Designing a minibinder against ribosomal RNA large subunit methyltransferase H

The target sequence is MKITILAVGKLKEKYWKQAISEYEKRLSAYSKIEIIEVPDEKAPENMSDKEIEQVKEKEGQRLLAKIKPQATVITLEIQGKMLSSEGLAEEMQRRMTQGQSDFVFVIGGSNGLHENVLQRSNYALSFSKMTFPHQMMRVVLIEQVYRAFKIMRGEAYHK

The starting binder, a 91-residue miniprotein, is MKKEISEEEFAEALKEFIENIKDFLEITFRIFSNMQKFLKEKYKKKGKITKEDIRKFFEFAKGMSEVAEEYFKSQLKEFEEKVERKLKKNQ

The predicted pose of the binder on its target:
């Protein structure tokens, strides 16, 4: 069982890194956990729609290069399926029962995910209709994955 | 005279704002609760919480305070812009 969190950009603040480290330590008891960062694309502030698509495409190519053909790809998208923590646990458990054992959760850059990544995606997930700050998105994701494992194992989770 | 914005339109925009703040707070609470649990686990195993543990916790809390302030301002601005757009559309 392997979990990869694959994200565009680096965490800038120590407090994000510290929070991630605590969850990563706890998650290692349940599965192999890996966090992979790919560089964001540096771009001018006032980008045209075409320039935005080029940035997204380059970031998408970097993400795709880190994804093995057999991996189950779960993209984080505002338009994705909103699941409760129980729902996420159920979805992961169902896929594991079907023989899927390598999960890659993908977080895009500030401009979102390019179609090339969406086409590779096996499941589009949303945590809410709102956009969290990008640095916080990784903490939100790893917390939800941690919570899903606690639920799958029948362990108590704090409300 | 015609109202600038209907009560229903304003209530809908306000509901979205409130729900977004509520979702943010709920997730923030979960994260803090987990940090508390992580500290409790360390104390039970080692019988103490070090100065470094305390420093890390407050560093995280201060960072979250800054994020929460920035998020609240952003959501309030988005709410105001939605109301403004509906006022212009209804003219």
């Amino acid at each position: 069982m392997k979990i990869t969190i694959l994200a565009v950009g680096k965490l800038k603040e120590k407090y994000w890194k510290q929070a991630i480290s605590e969850y990563e330590k706890r998650l290692s008891a349940y599965s192999k956990i890996e966090i992979i960062e790919v560089p964001d694309e540096k771009a001018p502030e006032n980008m045209s729609d075409k320039e935005i698509e080029q940035v997204k495409e380059k970031e998408g190519q970097r993400l795709l290069a880190k994804i093995k053909p057999q991996a189950t790809v779960i993209t984080l998208e505002i338009q994705g399926k909103m699941l409760s923590s129980e729902g996420l646990a159920e979805e992961m458990q169902r896929r594991m029962t079907q023989g899927q054992s390598d999960f890659v959760f993908v977080i895009g850059g500030s401009n979102g995910l390019h179609e090339n990544v969406l086409q590779r995606s096996n499941y589009a997930l949303s945590f809410s209709k709102m956009t969290f700050p990008h640095q916080m998105m990784r903490v939100v994701l790893i917390e939800q994955v941690y919570r899903a494992f606690k639920i799958m194992r029948g362990e108590a989770y704090h409300k | 005279m015609k109202k600038e914005i209907s009560e229903e339109e304003f209530a809908e925009a306000l509901k979205e704002f409130i729900e977004n703040i509520k979702d943010f707070l709920e997730i923030t609470f979960r994260i803090f609760s987990n940090m508390q649990k992580f500290l409790k686990e360390k104390y039970k195993k080692k019988g103490k919480i070090t100065k470094e543990d305390i420093r890390k916790f407050f560093e995280f809390a201060k960072g979250m305070s800054e994020v929460a302030e920035e998020y609240f301002k952003s959501q309030l601005k988005e709410f105001e812009e939605k109301v403004e757009r509906k006022l212009k559309k209804n003219q």

The site on the target includes a helical stretch from Y15 to R26, another from M136 to R147, and loop residues S128, M130 to P133, Y157 and K159. The binder faces it with two helices. All structures and binding effects described here are predicted by computation, and none has been measured. Each round mutates the current lead, the best design so far, and is compared with it.

What does E41->S + F60->H do to the starting binder? Predicted affinity decreases sharply, and both mutations are dropped. On the binder's first helix, E41 forms a salt bridge with target R26; on its second, F60 rests against target Y15 and A19. Serine gives up the charge and histidine makes a hydrophobic contact more polar. Either could matter, but the model cannot place the variant reliably.

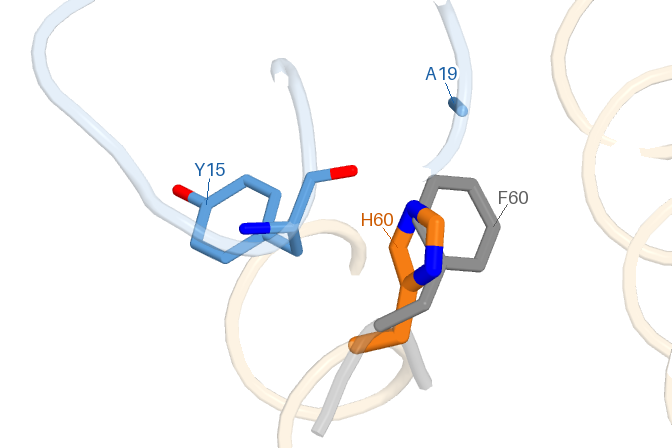
F60->H beside target Y15 and A19, with the old side chain gray, the new one orange and target residues blue. Throughout, dashed lines are the polar contacts of just the one model drawn; the description keeps to bonds found in a majority of the models.

How does D23->I + N34->R fare? It is predicted to bind better and becomes the current lead. Both positions lie on the first helix. Binder N34 hydrogen-bonds to target Y23 and Y157, whereas arginine lies along Y23 and Y146 and forms a salt bridge with E143, despite the like charge of nearby R147. Binder R30 loses its contact with target E143, and the new I23 only grazes target S128 and F132. The salt bridge is a plausible source of the gain, though the mutations are not tested apart.

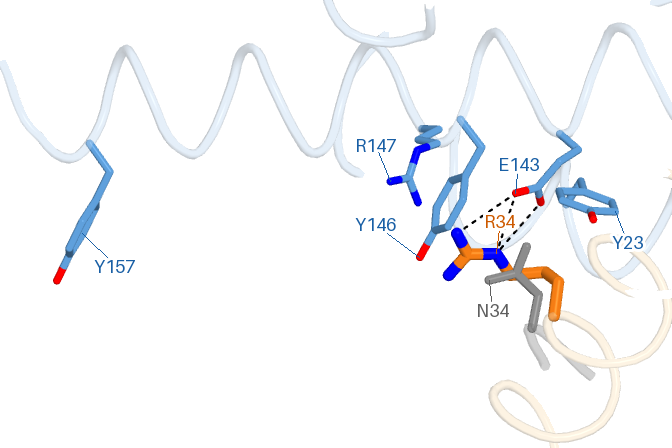
N34->R with target Y23, E143, Y146, R147 and Y157.

What happens with R34->D + F60->L + G63->P? The variant scores below the current lead and is discarded. Aspartate restores hydrogen bonds to target Y23 and Y157 but puts a negative charge near E143, which now pairs with binder R30. Leucine at 60 trades target W16 for Q18. Proline at 63 touches target K14 and Y15 but may strain the second helix. Binder F24 and I27 also lose contact with target F132, so several explanations compete.

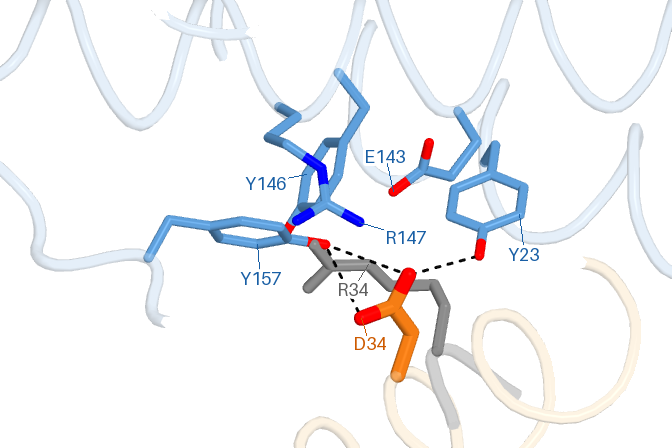
R34->D with target Y23, E143, Y146, R147 and Y157.

Does K56->R + E59->R change the picture? Predicted affinity is about the same, and the current lead stays. On the second helix, position 56 still leans on target Q18 and position 59 still hydrogen-bonds to it. The neutral amide of glutamine can both donate and accept hydrogen bonds, which may explain why it tolerates a partner of either charge.

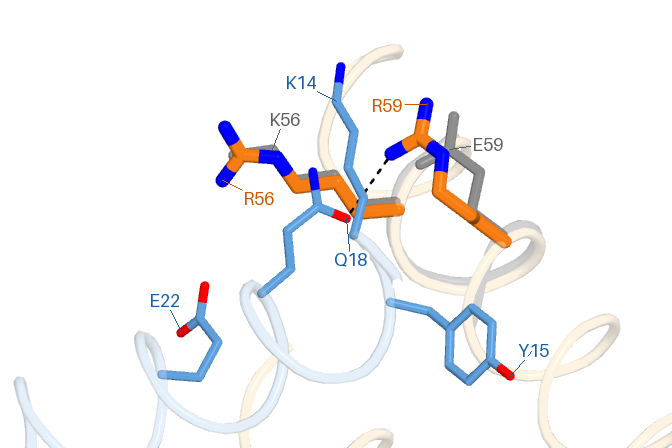
K56->R and E59->R with target K14, Y15, Q18 and E22.

What comes of E16->D + F24->H? By the model, this variant is far less likely to bind, and it is set aside without a dependable structure. Binder E16 has no lasting contact with the target, while F24, on the first helix, nestles against target F132 and M136. A polar ring in that greasy patch is the likelier problem, although aspartate could also weaken the helix.

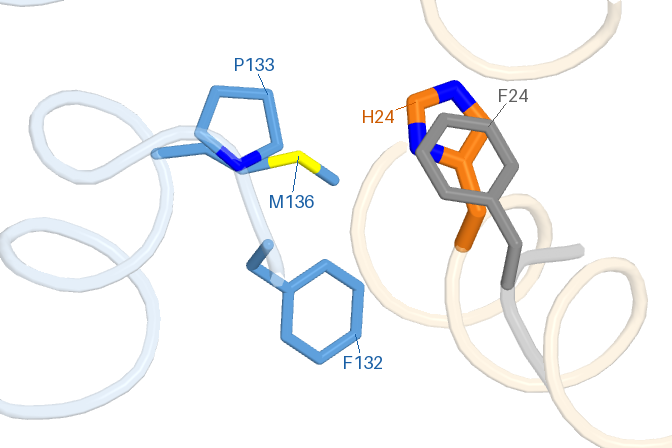
F24->H with target F132, P133 and M136.

Where does R34->T + K56->L + G63->W rank? It ranks much lower and is not kept. Threonine cannot reproduce the salt bridge from binder R34 to target E143, leucine replaces the lysine beside target Q18, and tryptophan adds bulk where glycine just brushes target Y15. Lost pairing and crowding are both possible, and the predicted placement is too uncertain to tell them apart.

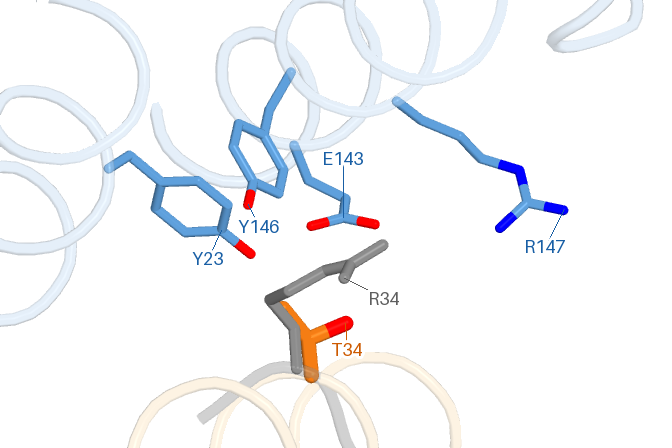
R34->T, overlaid on the earlier design's pose, with target Y23, E143, Y146 and R147.

What is the effect of I27->T + Y71->F? Predicted affinity increases, making this the current lead. Threonine on the first helix keeps the contact with target F132 and adds M136, although binder F24 loses F132. On the second helix, Y71 only skims the target loop, whereas phenylalanine settles against M130 and P133; binder V67 now reaches P133 too. Removing the hydroxyl may let the ring sit better on these nonpolar residues, but the credit belongs to the pair.

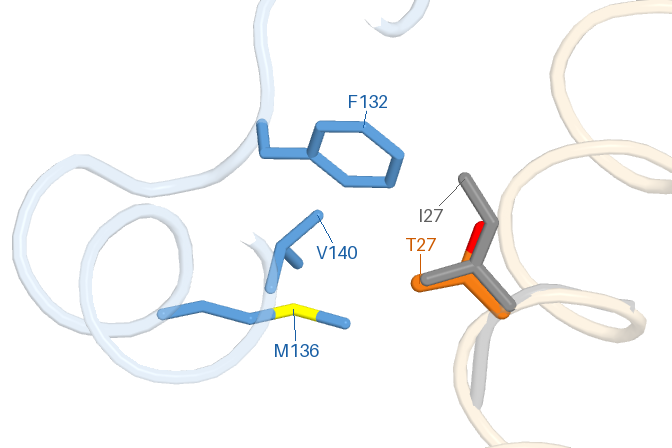
I27->T with target F132, M136 and V140.

How does I31->L + E59->D compare? It is predicted to bind worse, so the current lead stands. Leucine on the first helix keeps the contact with target V139 and adds E143. The shorter aspartate loses the hydrogen bond to target Q18, suggesting that reach matters at 59. Binder M35 also loses touch with target Y23, and F38 gives up a backbone hydrogen bond with target R26, so the first helix may have shifted.

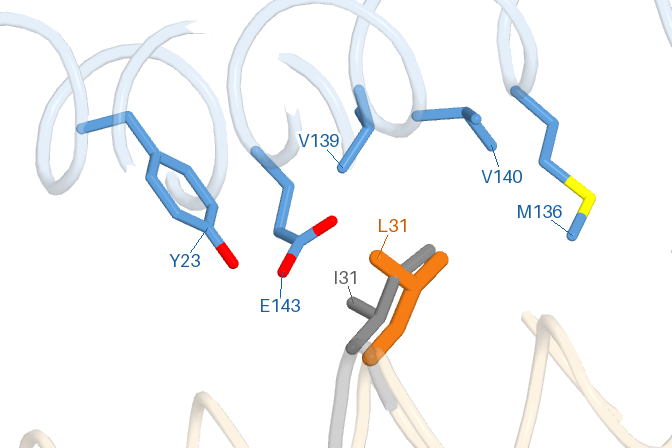
I31->L with target Y23, M136, V139, V140 and E143.

What about N20->W + F60->L? The variant scores far below the current lead, has no trustworthy modelled position, and is dropped. Binder N20 on the first helix sits against target M130, where tryptophan may be too large. Leucine removes the aromatic ring from target Y15, W16 and A19. An earlier variant with L60 still docked, which casts some suspicion on tryptophan, though the backgrounds differ.

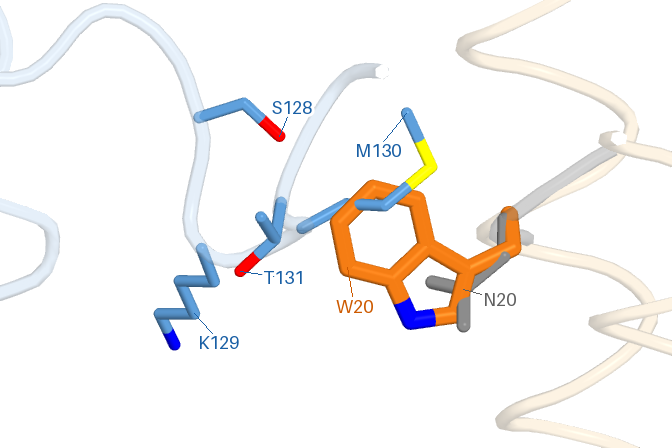
N20->W, overlaid on the earlier design's pose, with target S128, K129, M130 and T131.

How does the model respond to K42->R + F57->Y? The ranking is essentially unchanged, and neither mutation is adopted. Binder K42 has no persistent target contact in this comparison. Arginine forms a salt bridge with target E22 but also approaches the positive R26, so attraction and repulsion may cancel. Position 57, on the second helix, makes no lasting target contact with either ring.

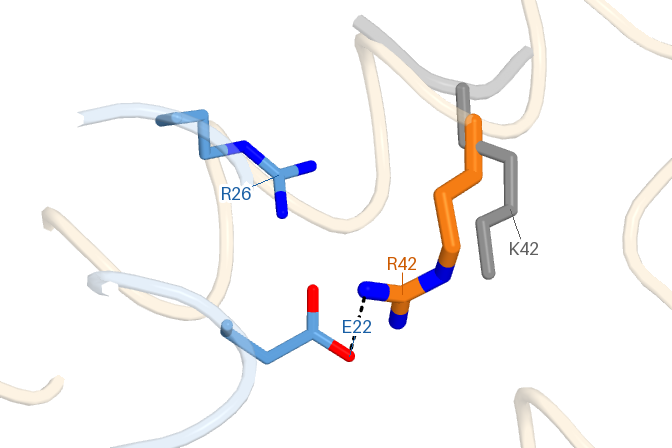
K42->R with target E22 and R26.

What follows from E41->R + K56->H? Predicted affinity decreases steeply, leaving no reliable complex, and the variant is rejected. Arginine replaces the acidic partner of target R26 with a like charge, while histidine shortens the binder side chain beside target Q18. Both variants that remove E41 fare very poorly, which suggests its salt bridge matters, although each carries another mutation.

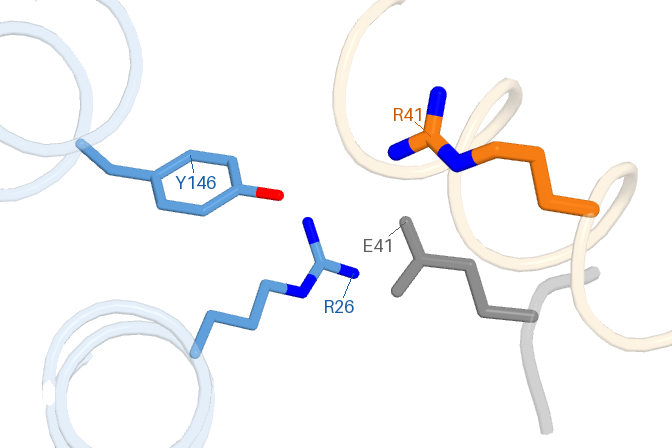
E41->R with target R26 and Y146.

Where does I23->L + R34->L + E59->Q land? It ranks far lower, and the current lead is retained. Binder I23 by now rests on target M130 and F132, and leucine changes its shape. Glutamine at 59 could in principle still hydrogen-bond to target Q18. Leucine at 34 cannot pair with target E143, making it the natural suspect, but the model offers no credible arrangement to check.

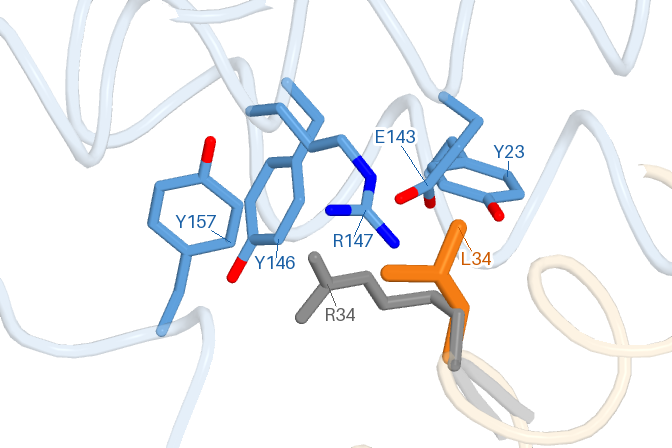
R34->L, overlaid on the earlier design's pose, with target Y23, E143, Y146, R147 and Y157.

How does T27->E + I31->L + F38->Y perform? It is predicted to bind much worse and is abandoned, its placement unresolved. Glutamate brings a charge to the nonpolar target F132 and M136, and leucine reshapes the contact with target V139. Binder F38, on the first helix, lies among target E22, Y23, R26 and Y146, where an added hydroxyl may not fit. L31 has already appeared in a variant that docked, so the other mutations may account for the larger loss.

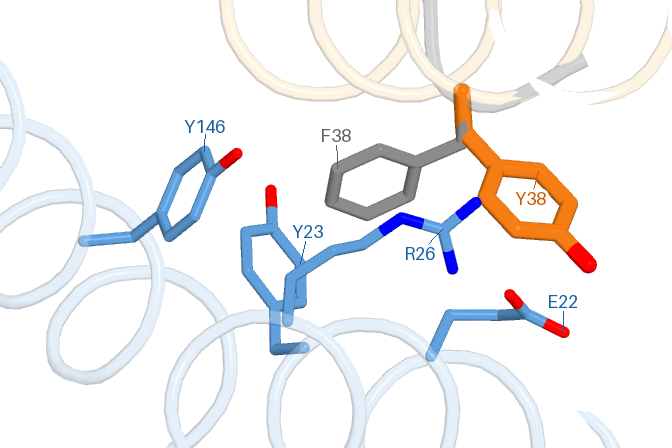
F38->Y, overlaid on the earlier design's pose, with target E22, Y23, R26 and Y146.

What does F38->L + V67->I bring? The model finds it far less likely to bind and cannot dock it convincingly, so it is dropped. Leucine removes the flat ring that binder F38 presents to target Y23 and Y146. Isoleucine enlarges binder V67 where it meets target W16 and P133. A gap at one position or crowding at the other could be responsible.

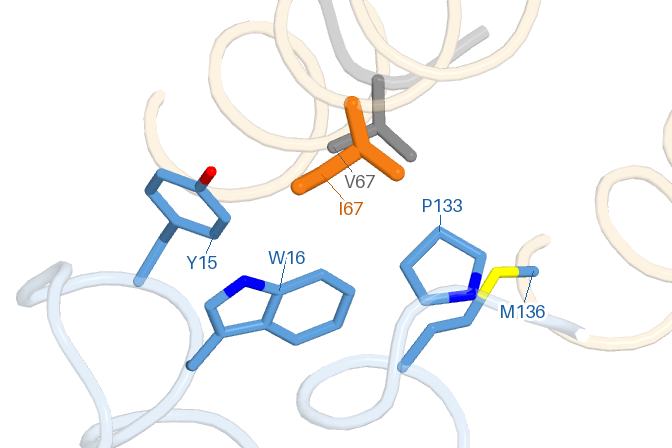
V67->I with target Y15, W16, P133 and M136.

What is the result of K37->D + E66->K + L76->V? It scores above the current lead and takes its place. Binder K37, on the first helix, hydrogen-bonds to the backbone of target K159, while aspartate makes only glancing contact with that residue. Binder R34 gains a hydrogen bond to the backbone of target Y157, and binder R55 is no longer close to the like-charged target K14. Positions 66 and 76 make no sustained target contact before or after. The gain may be indirect, and the contacts do not identify its source.

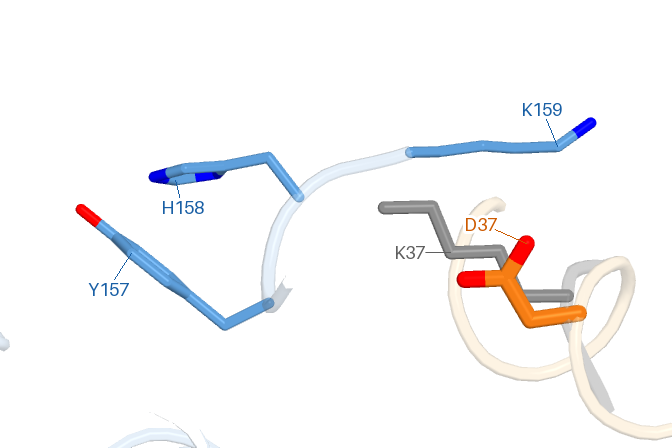
K37->D with target Y157, H158 and K159.

How does F38->I + V67->I turn out? Predicted affinity decreases greatly, with no dependable binding arrangement, and the current lead is kept. Position 38 again loses its ring beside target Y23 and Y146, and position 67 again grows, here against target Y15, W16 and P133. Because I67 accompanies both aliphatic replacements of F38, the effects remain entangled.

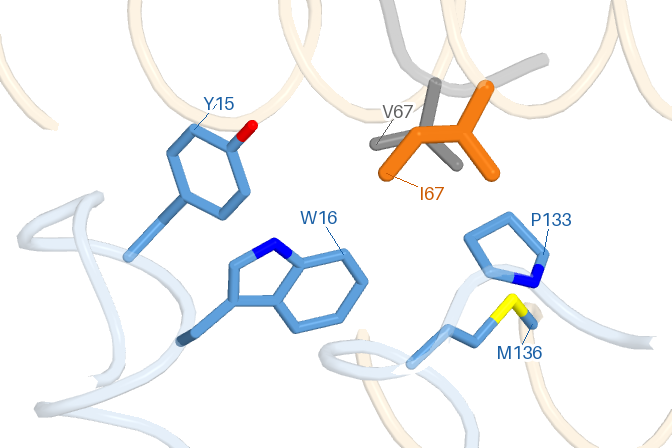
V67->I with target Y15, W16, P133 and M136.

What happens with T27->P + F38->W? The variant ranks much lower and is not carried forward, although it still docks. Tryptophan keeps the target neighbors of F38 and adds a hydrogen bond to Y146, while proline touches target F132 and V140. Elsewhere, binder R34 loses its hydrogen bond to target Y157, M35 loses target Y23, and K42 loses a salt bridge it has acquired with target E22. A proline kink or the larger ring may displace the first helix, outweighing the local gains.

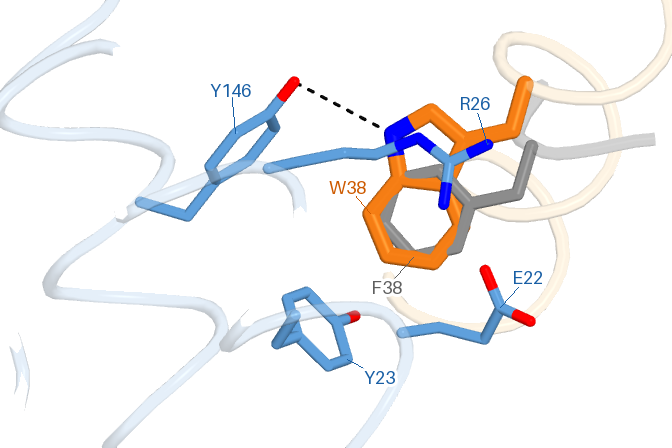
F38->W with target E22, Y23, R26 and Y146.

What difference does T28->A + V83->I make? The variant scores level with the current lead, which stays. Alanine removes a faint contact between the binder's first helix and target M136, and position 83 has no regular target contact either way. Binder D37 gains a hydrogen bond to target H158 as R34 loses its bond to target Y157, perhaps an even trade.

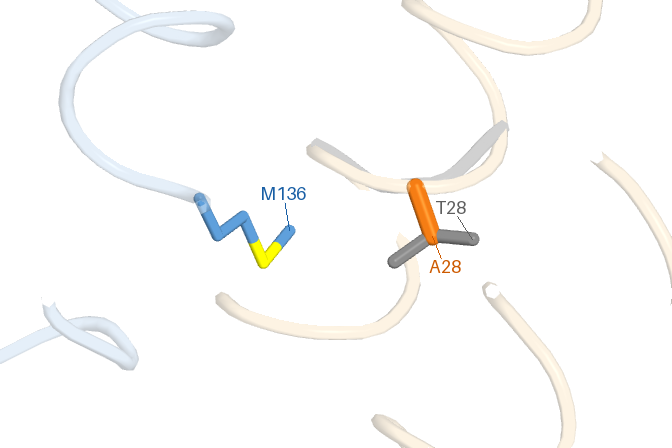
T28->A with target M136.

The best design overall carries D23->I + I27->T + N34->R + K37->D + E66->K + Y71->F + L76->V. It is predicted to bind far better than the starting binder, and the model is confident of its interface.

Its sequence is MKKEISEEEFAEALKEFIENIKIFLETTFRIFSRMQDFLKEKYKKKGKITKEDIRKFFEFAKGMSKVAEEFFKSQVKEFEEKVERKLKKNQ

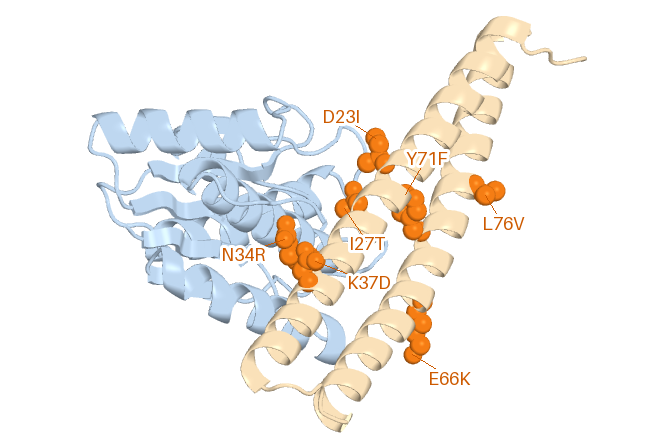
The whole final complex, with the target pale blue, the binder pale orange and side chains that differ from the start as orange spheres.

The predictions favor a largely nonpolar surface against target M130, F132, P133, M136 and V139, supplied by binder I23, F24, I31 and F71, with the small T27 among them. On the second helix, binder F60, M64 and V67 cover the region around target Y15 and W16. At binder position 38, phenylalanine is the preferred fit among target E22, Y23, R26 and Y146, with M35 also resting on Y23.

Around these contacts, the model favors matched polar partners: binder R34 for target E143, binder E41 for target R26, and a side chain at 59 long enough to hydrogen-bond to target Q18, with either charge tolerated.

The predictions argue against removing those salt bridges, putting histidine at binder 24 or 60, replacing F38, adding bulk at 20, 63 or 67, and placing proline within either helix. Every round changes several residues together, so these are patterns across variants, and the share owed to any single mutation remains uncertain.